Designing a nanobody against a DUF4279 domain-containing protein

The binder covers a patch of strands and loops, where aromatic rings lie among charged side chains, on a DUF4279 domain-containing protein from Acidobacteriota. Every structure and binding effect here is computed, not measured.

Target: MSHKYTVEFRIYGKSLDPAAVTADLGLEPCRTVNPGTRRADGRLLEGLWAFDGDPSEAFSGSLEEALRFVLDLLHPLKERILAYRTSAHLVWWCGHFQSSFDGGYTLSAAVLGQLSDFGVEFTVDNYFSESEATAE

Starting nanobody: QVQLQESGGGLVQPGGSLRLSCAASGSIFSINTMGWYRQAPGKQRELVAAIDSYGKPKYADSVKGRFTISRDNAKNTVYLQMNSLKPEDTAVYYCTADDIGRNAVYWGQGTQVTVSS

A model of the two together, with the target as the first chain:
């Protein structure tokens, strides 16, 4: 089993209307959530519009390639997307699904430059796909 | 496609104890915070306790010192140990879980806890 990666560009907002985001950007989201549901800790869940471009499995083995794929799709709309910063929180939400204890990813200077130019926070969430550790 | 399965509810005397359990199953890889809410007749649903994936708990003031939340991450199970139970703890108790990866919240069906002499 190899490590797998996912990349989503996400827009969160307390009053976000995901259908309006889809109509405005002309991009089909992979996930949407309407705001207002109570979370497990009592806080209110924000609305979500999430976009991954419906990638092929070929991109799942490399965070670099997955990021390039989504960056290329979003680049023509960058100014329209960034306009949401006034009313919403924007983030790169990446998943790292670990099939082994060790291992990681490399990002080129080129991709790091593109992420910096986009100017949006970058998050990687690490998941161990096997339940082998019960002790901490 | 996450399911929460609750157990451990029932009838208990004042001053008694119960332990609730809630197991998460399905596509659970991004479950983070798990917790318990309760709803007594004629009242709004209220937070009882929550615990994050690192084991940091949060409690409602009305249960501090009497209730303890814990979790077993290997079993994806959250527990609520309820000691020194009072009649006002009578409620339907609901398990809940946050899915950070999906930005979703899941709820169990609820389990009745009745504290009565």
């Amino acid at each position: 089993m190899s490590h797998k990666y996912t990349v989503e560009f996400r827009i969160y907002g307390k009053s976000l209307d995901p259908a309006a985001v889809t109509a405005d950007l002309g991009l089909e989201p992979c996930r949407t959530v309407n705001p207002g549901t109570r979370r497990a800790d009592g806080r209110l869940l924000e609305g979500l519009w999430a976009f991954d471009g419906d990638p092929s499995e070929a991109f799942s083995g490399s965070l670099e390639e997955a990021l390039r794929f989504v960056l290329d799709l979003l680049h023509p709309l960058k100014e329209r997307i960034l306009a949401y910063r006034t009313s919403a929180h924007l983030v790169w939400w990446c998943g790292h699904f670990q099939s082994s204890f060790d291992g990681g990813y490399t990002l080129s200077a080129a991709v790091l430059g593109q992420l910096s130019d986009f100017g949006v926070e970058f998050t990687v969430d690490n998941y161990f796909s096997e339940s082998e550790a019960t002790a901490e | 496609q996450v399911q929460l399965q609750e157990s451990g509810g029932g009838l208990v005397q004042p001053g008694g104890s119960l332990r609730l359990s809630c197991a998460a199953s399905g596509s659970i890889f991004s479950i983070n915070t798990m917790g318990w809410y309760r709803q007594a007749p004629g009242k709004q649903r209220e937070l009882v306790a929550a615990i994050d994936s690192y084991g940091k708990p949060k409690y409602a003031d009305s249960v501090k010192g009497r209730f303890t939340i814990s979790r077993d991450n290997a079993k994806n199970t959250v527990y609520l140990q309820m000691n020194s139970l009072k009649p006002e703890d009578t409620a339907v108790y609901y398990c809940t879980a946050d899915d950070i990866g999906r930005n979703a919240v899941y709820w169990g069906q609820g389990t009745q806890v009745t504290v009565s002499s």

Numbering is sequential along each chain rather than by an antibody scheme. Substitutions are always in the binder, and the residues they contact are the target's. Each design is built from and compared with the incumbent, the best so far.

1. Problem: Phe29 in CDR1 rests against the target's Phe97 and Tyr127, while Asp99 in CDR3 has no steady partner. What do Phe29Trp and Asp99Trp do? Solution: Predicted binding is improved, and this becomes the incumbent. Trp29 extends the contact to Phe128, Ser129 and Glu132. Trp99 meets Phe97 and Tyr127, hydrogen-bonding to the latter. Large rings probably cover this aromatic patch better, though their separate contributions are unknown.

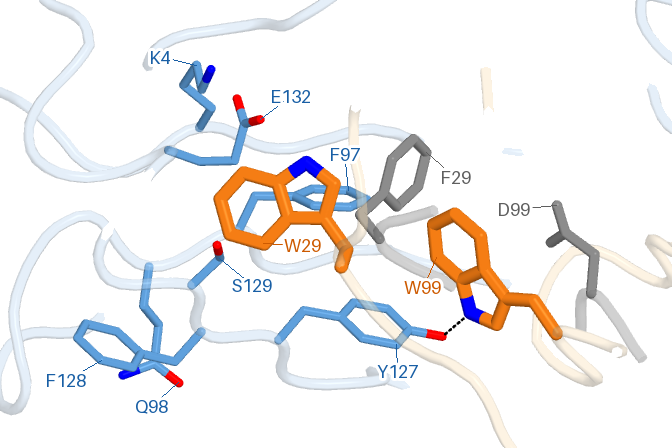
Phe29Trp and Asp99Trp near Phe97 and Tyr127, with old side chains gray, new ones orange and target residues blue. Only one of the repeated predictions is pictured each time, with dashes for its possible hydrogen bonds; the text follows the consensus of the predictions, so the two can differ.

2. Problem: In CDR3, Gly101's backbone hydrogen-bonds to the target's Arg10, and Arg102 lies against Trp93, near the like-charged Arg31. How do Gly101Val and Arg102Lys fare? Solution: Predicted affinity falls sharply, and no reliable complex emerges. Valine may restrict a backbone that needs glycine's freedom, but lysine could also contribute.

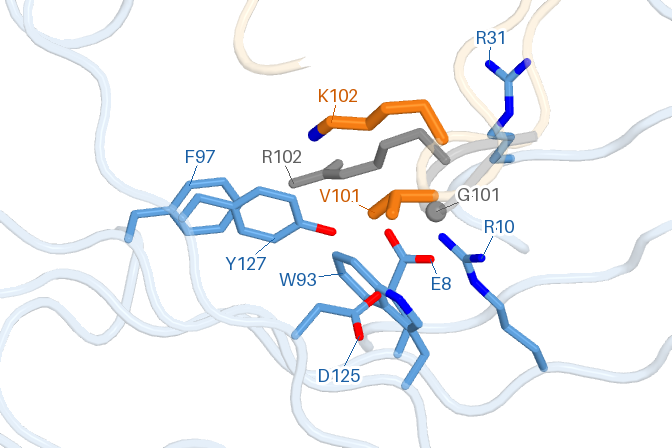
Gly101Val and Arg102Lys near Arg10, Arg31 and Trp93.

3. Problem: Ile28 in CDR1 only grazes the target's Ser129 and Glu132. Does Ile28Val matter? Solution: The modelled interaction gets much weaker, with no dependable placement. Such faint contacts do not explain the loss.

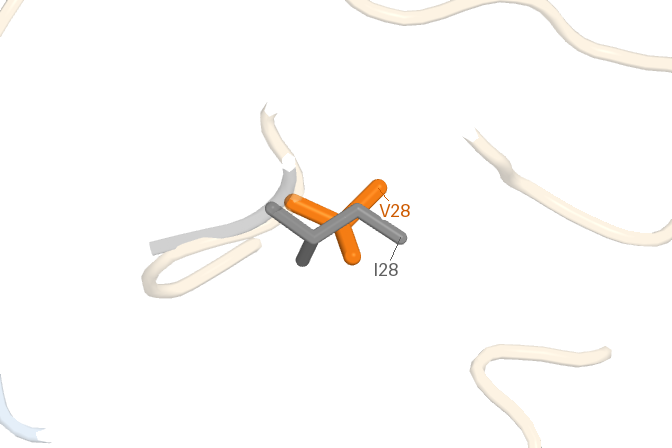
Ile28Val, with no target residue close enough to draw.

4. Problem: Trp99 sits on the target's Phe97 and Tyr127, and Gly101 bonds to Arg10. What follows from Trp99Met with Gly101Leu? Solution: Predicted binding is greatly reduced, and the pose becomes uncertain. Losing the ring and its hydrogen bond, crowding position 101, or both may be responsible.

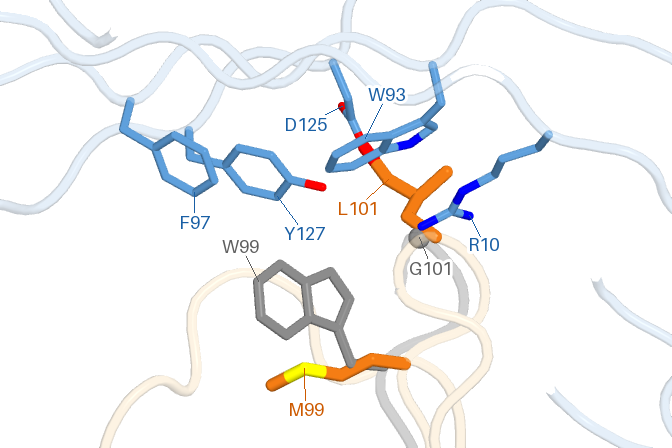
Trp99Met and Gly101Leu near Arg10, Phe97 and Tyr127.

5. Problem: In CDR1, Ser27 brushes the target's Glu132, while Thr33 hydrogen-bonds to Arg39 and touches Ala40 and Asp41. What about Ser27Gln and Thr33Leu? Solution: Predicted affinity is far lower, without a convincing pose. Leucine lacks threonine's hydroxyl, a plausible cost, though glutamine's effect is not separated.

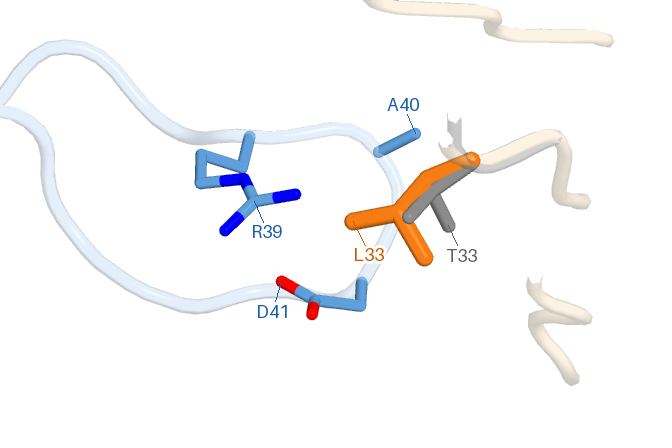
Thr33Leu overlaid on the incumbent's pose, beside Arg39, Ala40 and Asp41.

6. Problem: With Ser27 near the target's Glu132 and Thr33 against Arg39, Ala40 and Asp41, how do Ser27Lys and Thr33Arg perform? Solution: The modelled interaction gets far weaker, and placement is unreliable. Despite the nearby acids, arginine may be too long here or be repelled by Arg39; lysine could also matter.

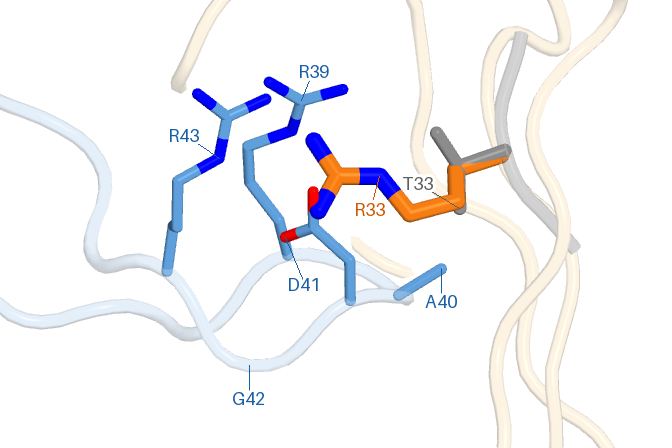
Thr33Arg overlaid on the incumbent's pose, near Arg39, Asp41 and Arg43.

7. Problem: In CDR2, Ala50 touches the target's Asp41, and Lys58 hydrogen-bonds to that residue's backbone. What do Ala50Pro and Lys58Thr change? Solution: Predicted binding is reduced. Pro50 keeps its contact, but Thr58 has no steady partner. The binder's Leu47 also leaves Asp41, and Thr33 loses its bond to Arg39, suggesting a looser hold on this loop.

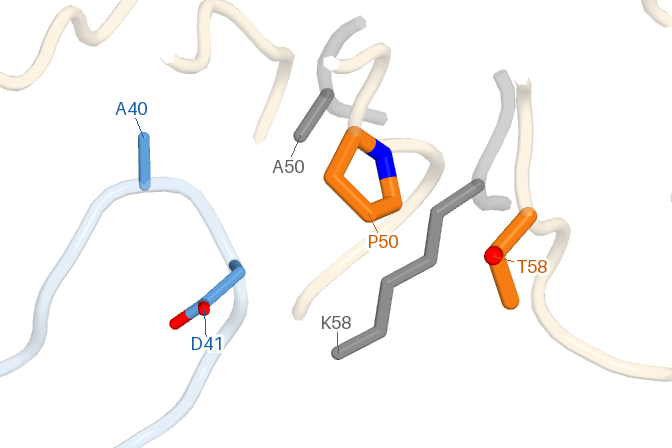
Ala50Pro and Lys58Thr near Ala40 and Asp41.

8. Problem: Trp29 covers the target's aromatic patch, while Met34 in CDR1 scarcely reaches Ala40. What comes of Trp29Asp and Met34Phe? Solution: Predicted affinity falls steeply, leaving no trustworthy pose. Aspartate probably gives up the ring contacts and brings like charge toward Glu132, although neither substitution is tested alone.

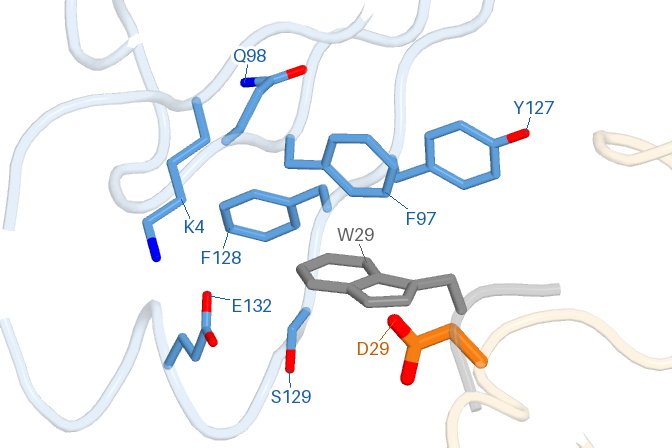
Trp29Asp near Phe97, Tyr127, Phe128 and Glu132.

9. Problem: Ser30 in CDR1 lies against the target's Tyr127. What is the effect of Ser30Asn? Solution: Predicted binding is strongly reduced, and the binder cannot be placed with confidence. The space beside Tyr127 may admit only a small side chain.

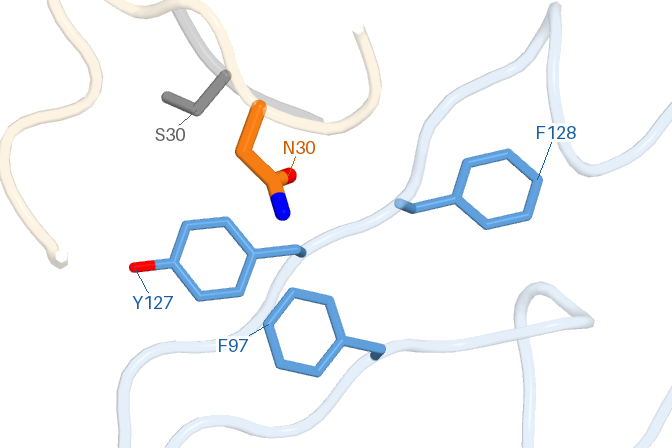
Ser30Asn near Phe97, Tyr127 and Phe128.

10. Problem: Gly101 reaches the target's Arg10 through its backbone. What does Gly101Trp do alone? Solution: The modelled interaction gets much weaker, with no settled pose. This single substitution suggests that the position lacks room for a large ring or needs glycine's flexibility.

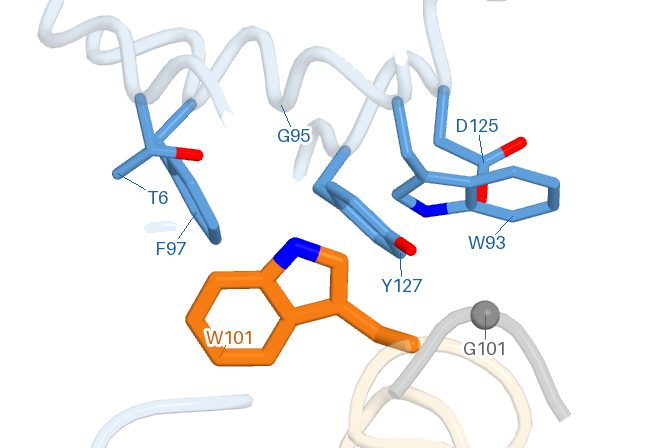
Gly101Trp near Trp93, Phe97 and Tyr127.

11. Problem: Ser27 and Ile28 skim the target's Glu132, Trp29 covers the aromatic patch, and Gly35 grazes Ala40. How does CDR1 respond to Ser27Asn, Ile28Val, Trp29Lys and Gly35Tyr? Solution: Predicted affinity is much lower, and no credible complex forms. Ile28Val was costly alone, so the other substitutions cannot be judged separately.

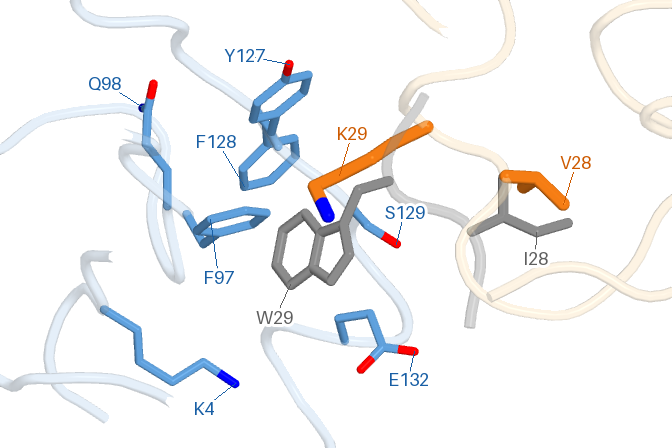
Trp29Lys and Ile28Val overlaid on the incumbent's pose, with Phe97, Tyr127 and Glu132.

12. Problem: Thr33 and Ile100 contact the target's Arg39, Gly101 bonds to Arg10, and Arg102 touches Trp93. What results from Thr33Gly, Ile100Phe, Gly101Leu and Arg102Ile? Solution: Predicted binding is severely reduced, and the pose is doubtful. Losing Thr33's hydroxyl and crowding position 101 are two possible causes among several.

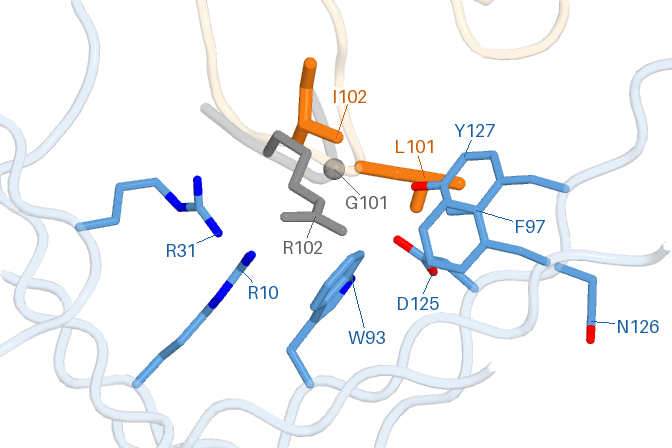
Gly101Leu and Arg102Ile overlaid on the incumbent's pose, near Arg10, Arg31 and Trp93.

13. Problem: Asp98 in CDR3 forms a salt bridge with the target's Arg39 and hydrogen-bonds to Ala40's backbone. How does Asp98Phe fare? Solution: Predicted affinity falls a long way, without a reliable pose. Phenylalanine's side chain can make neither bond, which probably unseats this anchor.

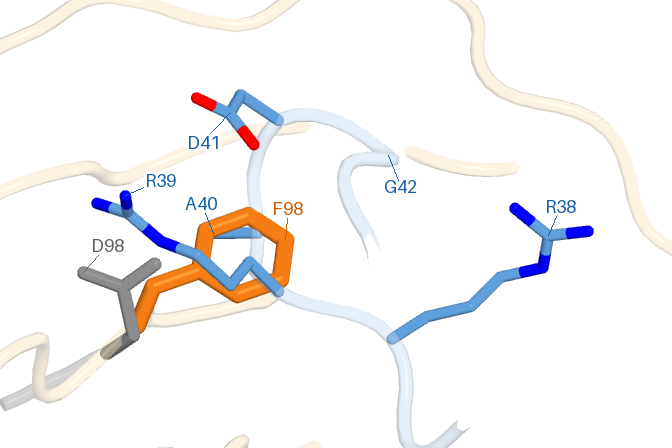
Asp98Phe overlaid on the incumbent's pose, near Arg39, Ala40 and Asp41.

14. Problem: Asn103 in CDR3 hydrogen-bonds to the target's Arg10 and Tyr12 and touches Leu48. What does Asn103Tyr do? Solution: The modelled interaction gets much stronger, making this the incumbent. Tyr103 nestles against Tyr12, Val33, Leu45 and Leu48, hydrogen-bonds to Glu46's backbone, and bonds through its own backbone to Arg31. A ring with a polar tip seems to suit this largely hydrophobic pocket.

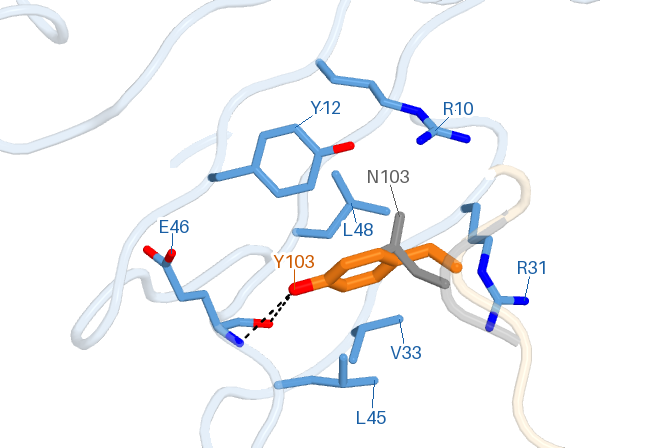
Asn103Tyr among Tyr12, Val33, Leu45, Glu46 and Leu48.

15. Problem: Met34 lightly touches the target's Ala40, and Tyr103 fills the pocket by Tyr12. What follows from Met34Phe with Tyr103Ala? Solution: Predicted affinity is far lower. Phe34 still only grazes Ala40, while Ala103 barely reaches Arg31, Val33 and Leu48. The binder's Gly101 also loses a backbone bond to Trp93. The emptied pocket is the likelier cause, though it is not isolated.

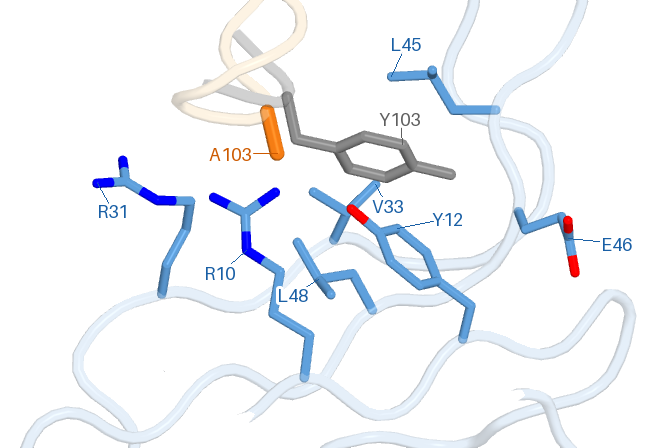
Tyr103Ala near Tyr12, Arg31, Val33 and Leu48.

16. Problem: Thr33 and Gly35 face the target's Ala40, Gly101 bonds to Arg10 and Trp93, and Tyr103 occupies the pocket. What about Thr33Ile, Gly35Ile, Gly101Ser and Tyr103Asp? Solution: Predicted binding is greatly reduced, with no dependable placement. Aspartate seems ill suited to a hydrophobic pocket, but any of these substitutions could contribute.

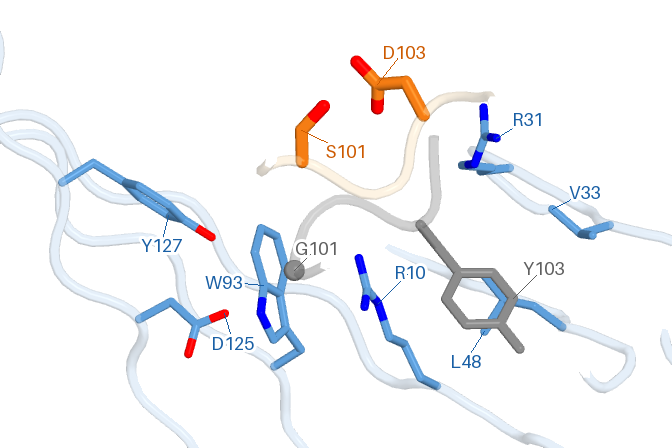
Tyr103Asp and Gly101Ser overlaid on the incumbent's pose, near Arg10, Val33, Leu48 and Trp93.

17. Problem: Ser30 touches the target's Tyr127, and Lys58 bonds to Asp41's backbone. Arg102 and Ala104 only brush Arg31, with Arg102 also skimming Arg10, Trp93 and Tyr127. What do Ser30Ala, Lys58Ile, Arg102Tyr and Ala104Val do? Solution: Predicted affinity rises, and this design becomes the incumbent. Ala30 stays on Tyr127, Ile58 leans on Asp41, and Val104 has no steady partner. Tyr102 lies against Arg31 and Trp93, hydrogen-bonds to Arg31, and makes backbone bonds to Arg10 and Arg31. A neutral ring among arginines plausibly helps, but the credit cannot be divided.

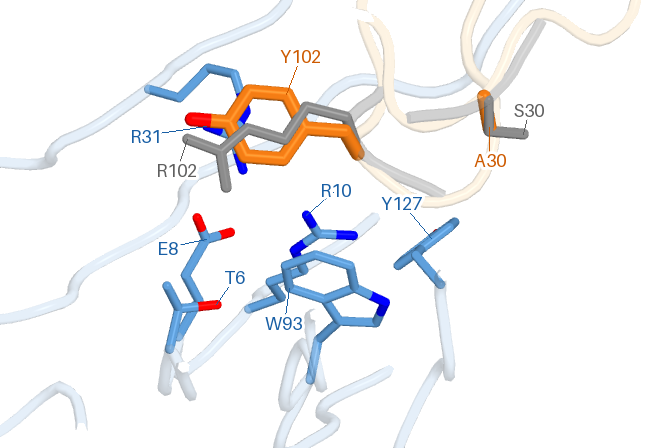
Arg102Tyr and Ser30Ala near Arg10, Arg31, Trp93 and Tyr127.

18. Problem: Tyr103 fills its pocket and hydrogen-bonds to the backbone of the target's Glu46. What changes with Tyr103Phe? Solution: The modelled interaction gets far weaker. Phe103 keeps Tyr12, Val33 and Leu48 but loses Leu45 and the Glu46 bond. The binder's Tyr102 gains contact with Phe97 but loses its backbone bond to Arg10 and side-chain bond to Arg31. The hydroxyl therefore seems to position both the ring and its neighbour.

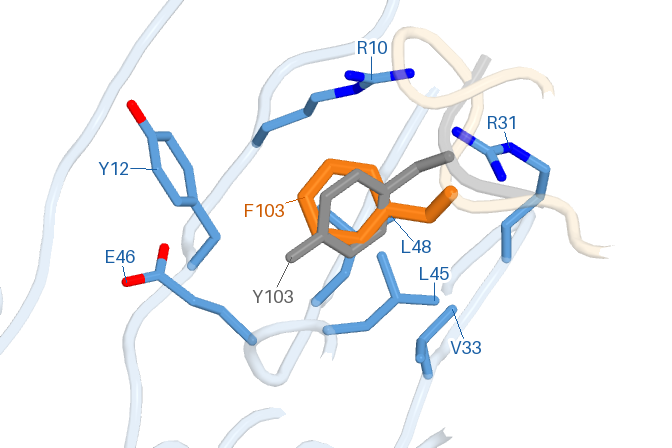
Tyr103Phe near Tyr12, Leu45, Glu46 and Leu48.

Design 17 is the best overall, with a confidently modelled interface and much higher predicted affinity than the start. It carries Phe29Trp, Ser30Ala, Lys58Ile, Asp99Trp, Arg102Tyr, Asn103Tyr and Ala104Val.

Final nanobody: QVQLQESGGGLVQPGGSLRLSCAASGSIWAINTMGWYRQAPGKQRELVAAIDSYGKPIYADSVKGRFTISRDNAKNTVYLQMNSLKPEDTAVYYCTADWIGYYVVYWGQGTQVTVSS

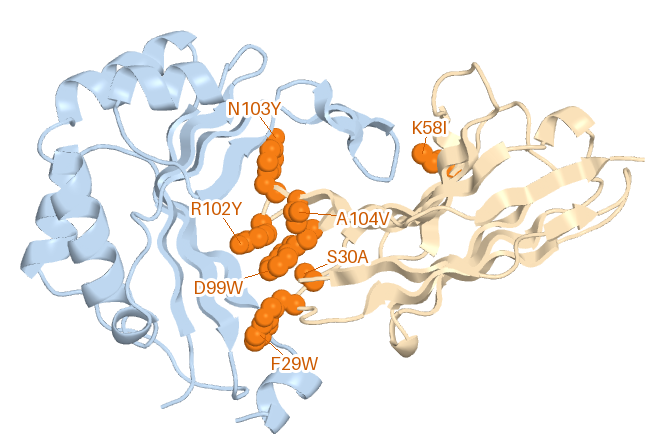
The final complex, with the target pale blue, the binder pale orange and side chains that differ from the start as orange spheres.

What does this target want? The predictions favor tyrosine at binder position 103, with its ring in the target's Tyr12, Val33, Leu45 and Leu48 pocket and its hydroxyl available to Glu46's backbone. They favor tryptophans at binder positions 29 and 99, and a small residue at 30, against the target's Phe97 and Tyr127. The binder's Asp98 and Thr33 supply an acid and a hydroxyl for the target's Arg39, while framework Tyr37 bonds to the backbone at Arg39 and Gly42. Beside the target's Arg10, Arg31 and Trp93, the favored pairing is Gly101 and Tyr102, although Tyr102 arrived with other substitutions.

The predictions argue against bulk at binder positions 30 and 101, replacing Asp98 with a ring, removing Tyr103's hydroxyl, and shortening Ile28, however little it touches the target.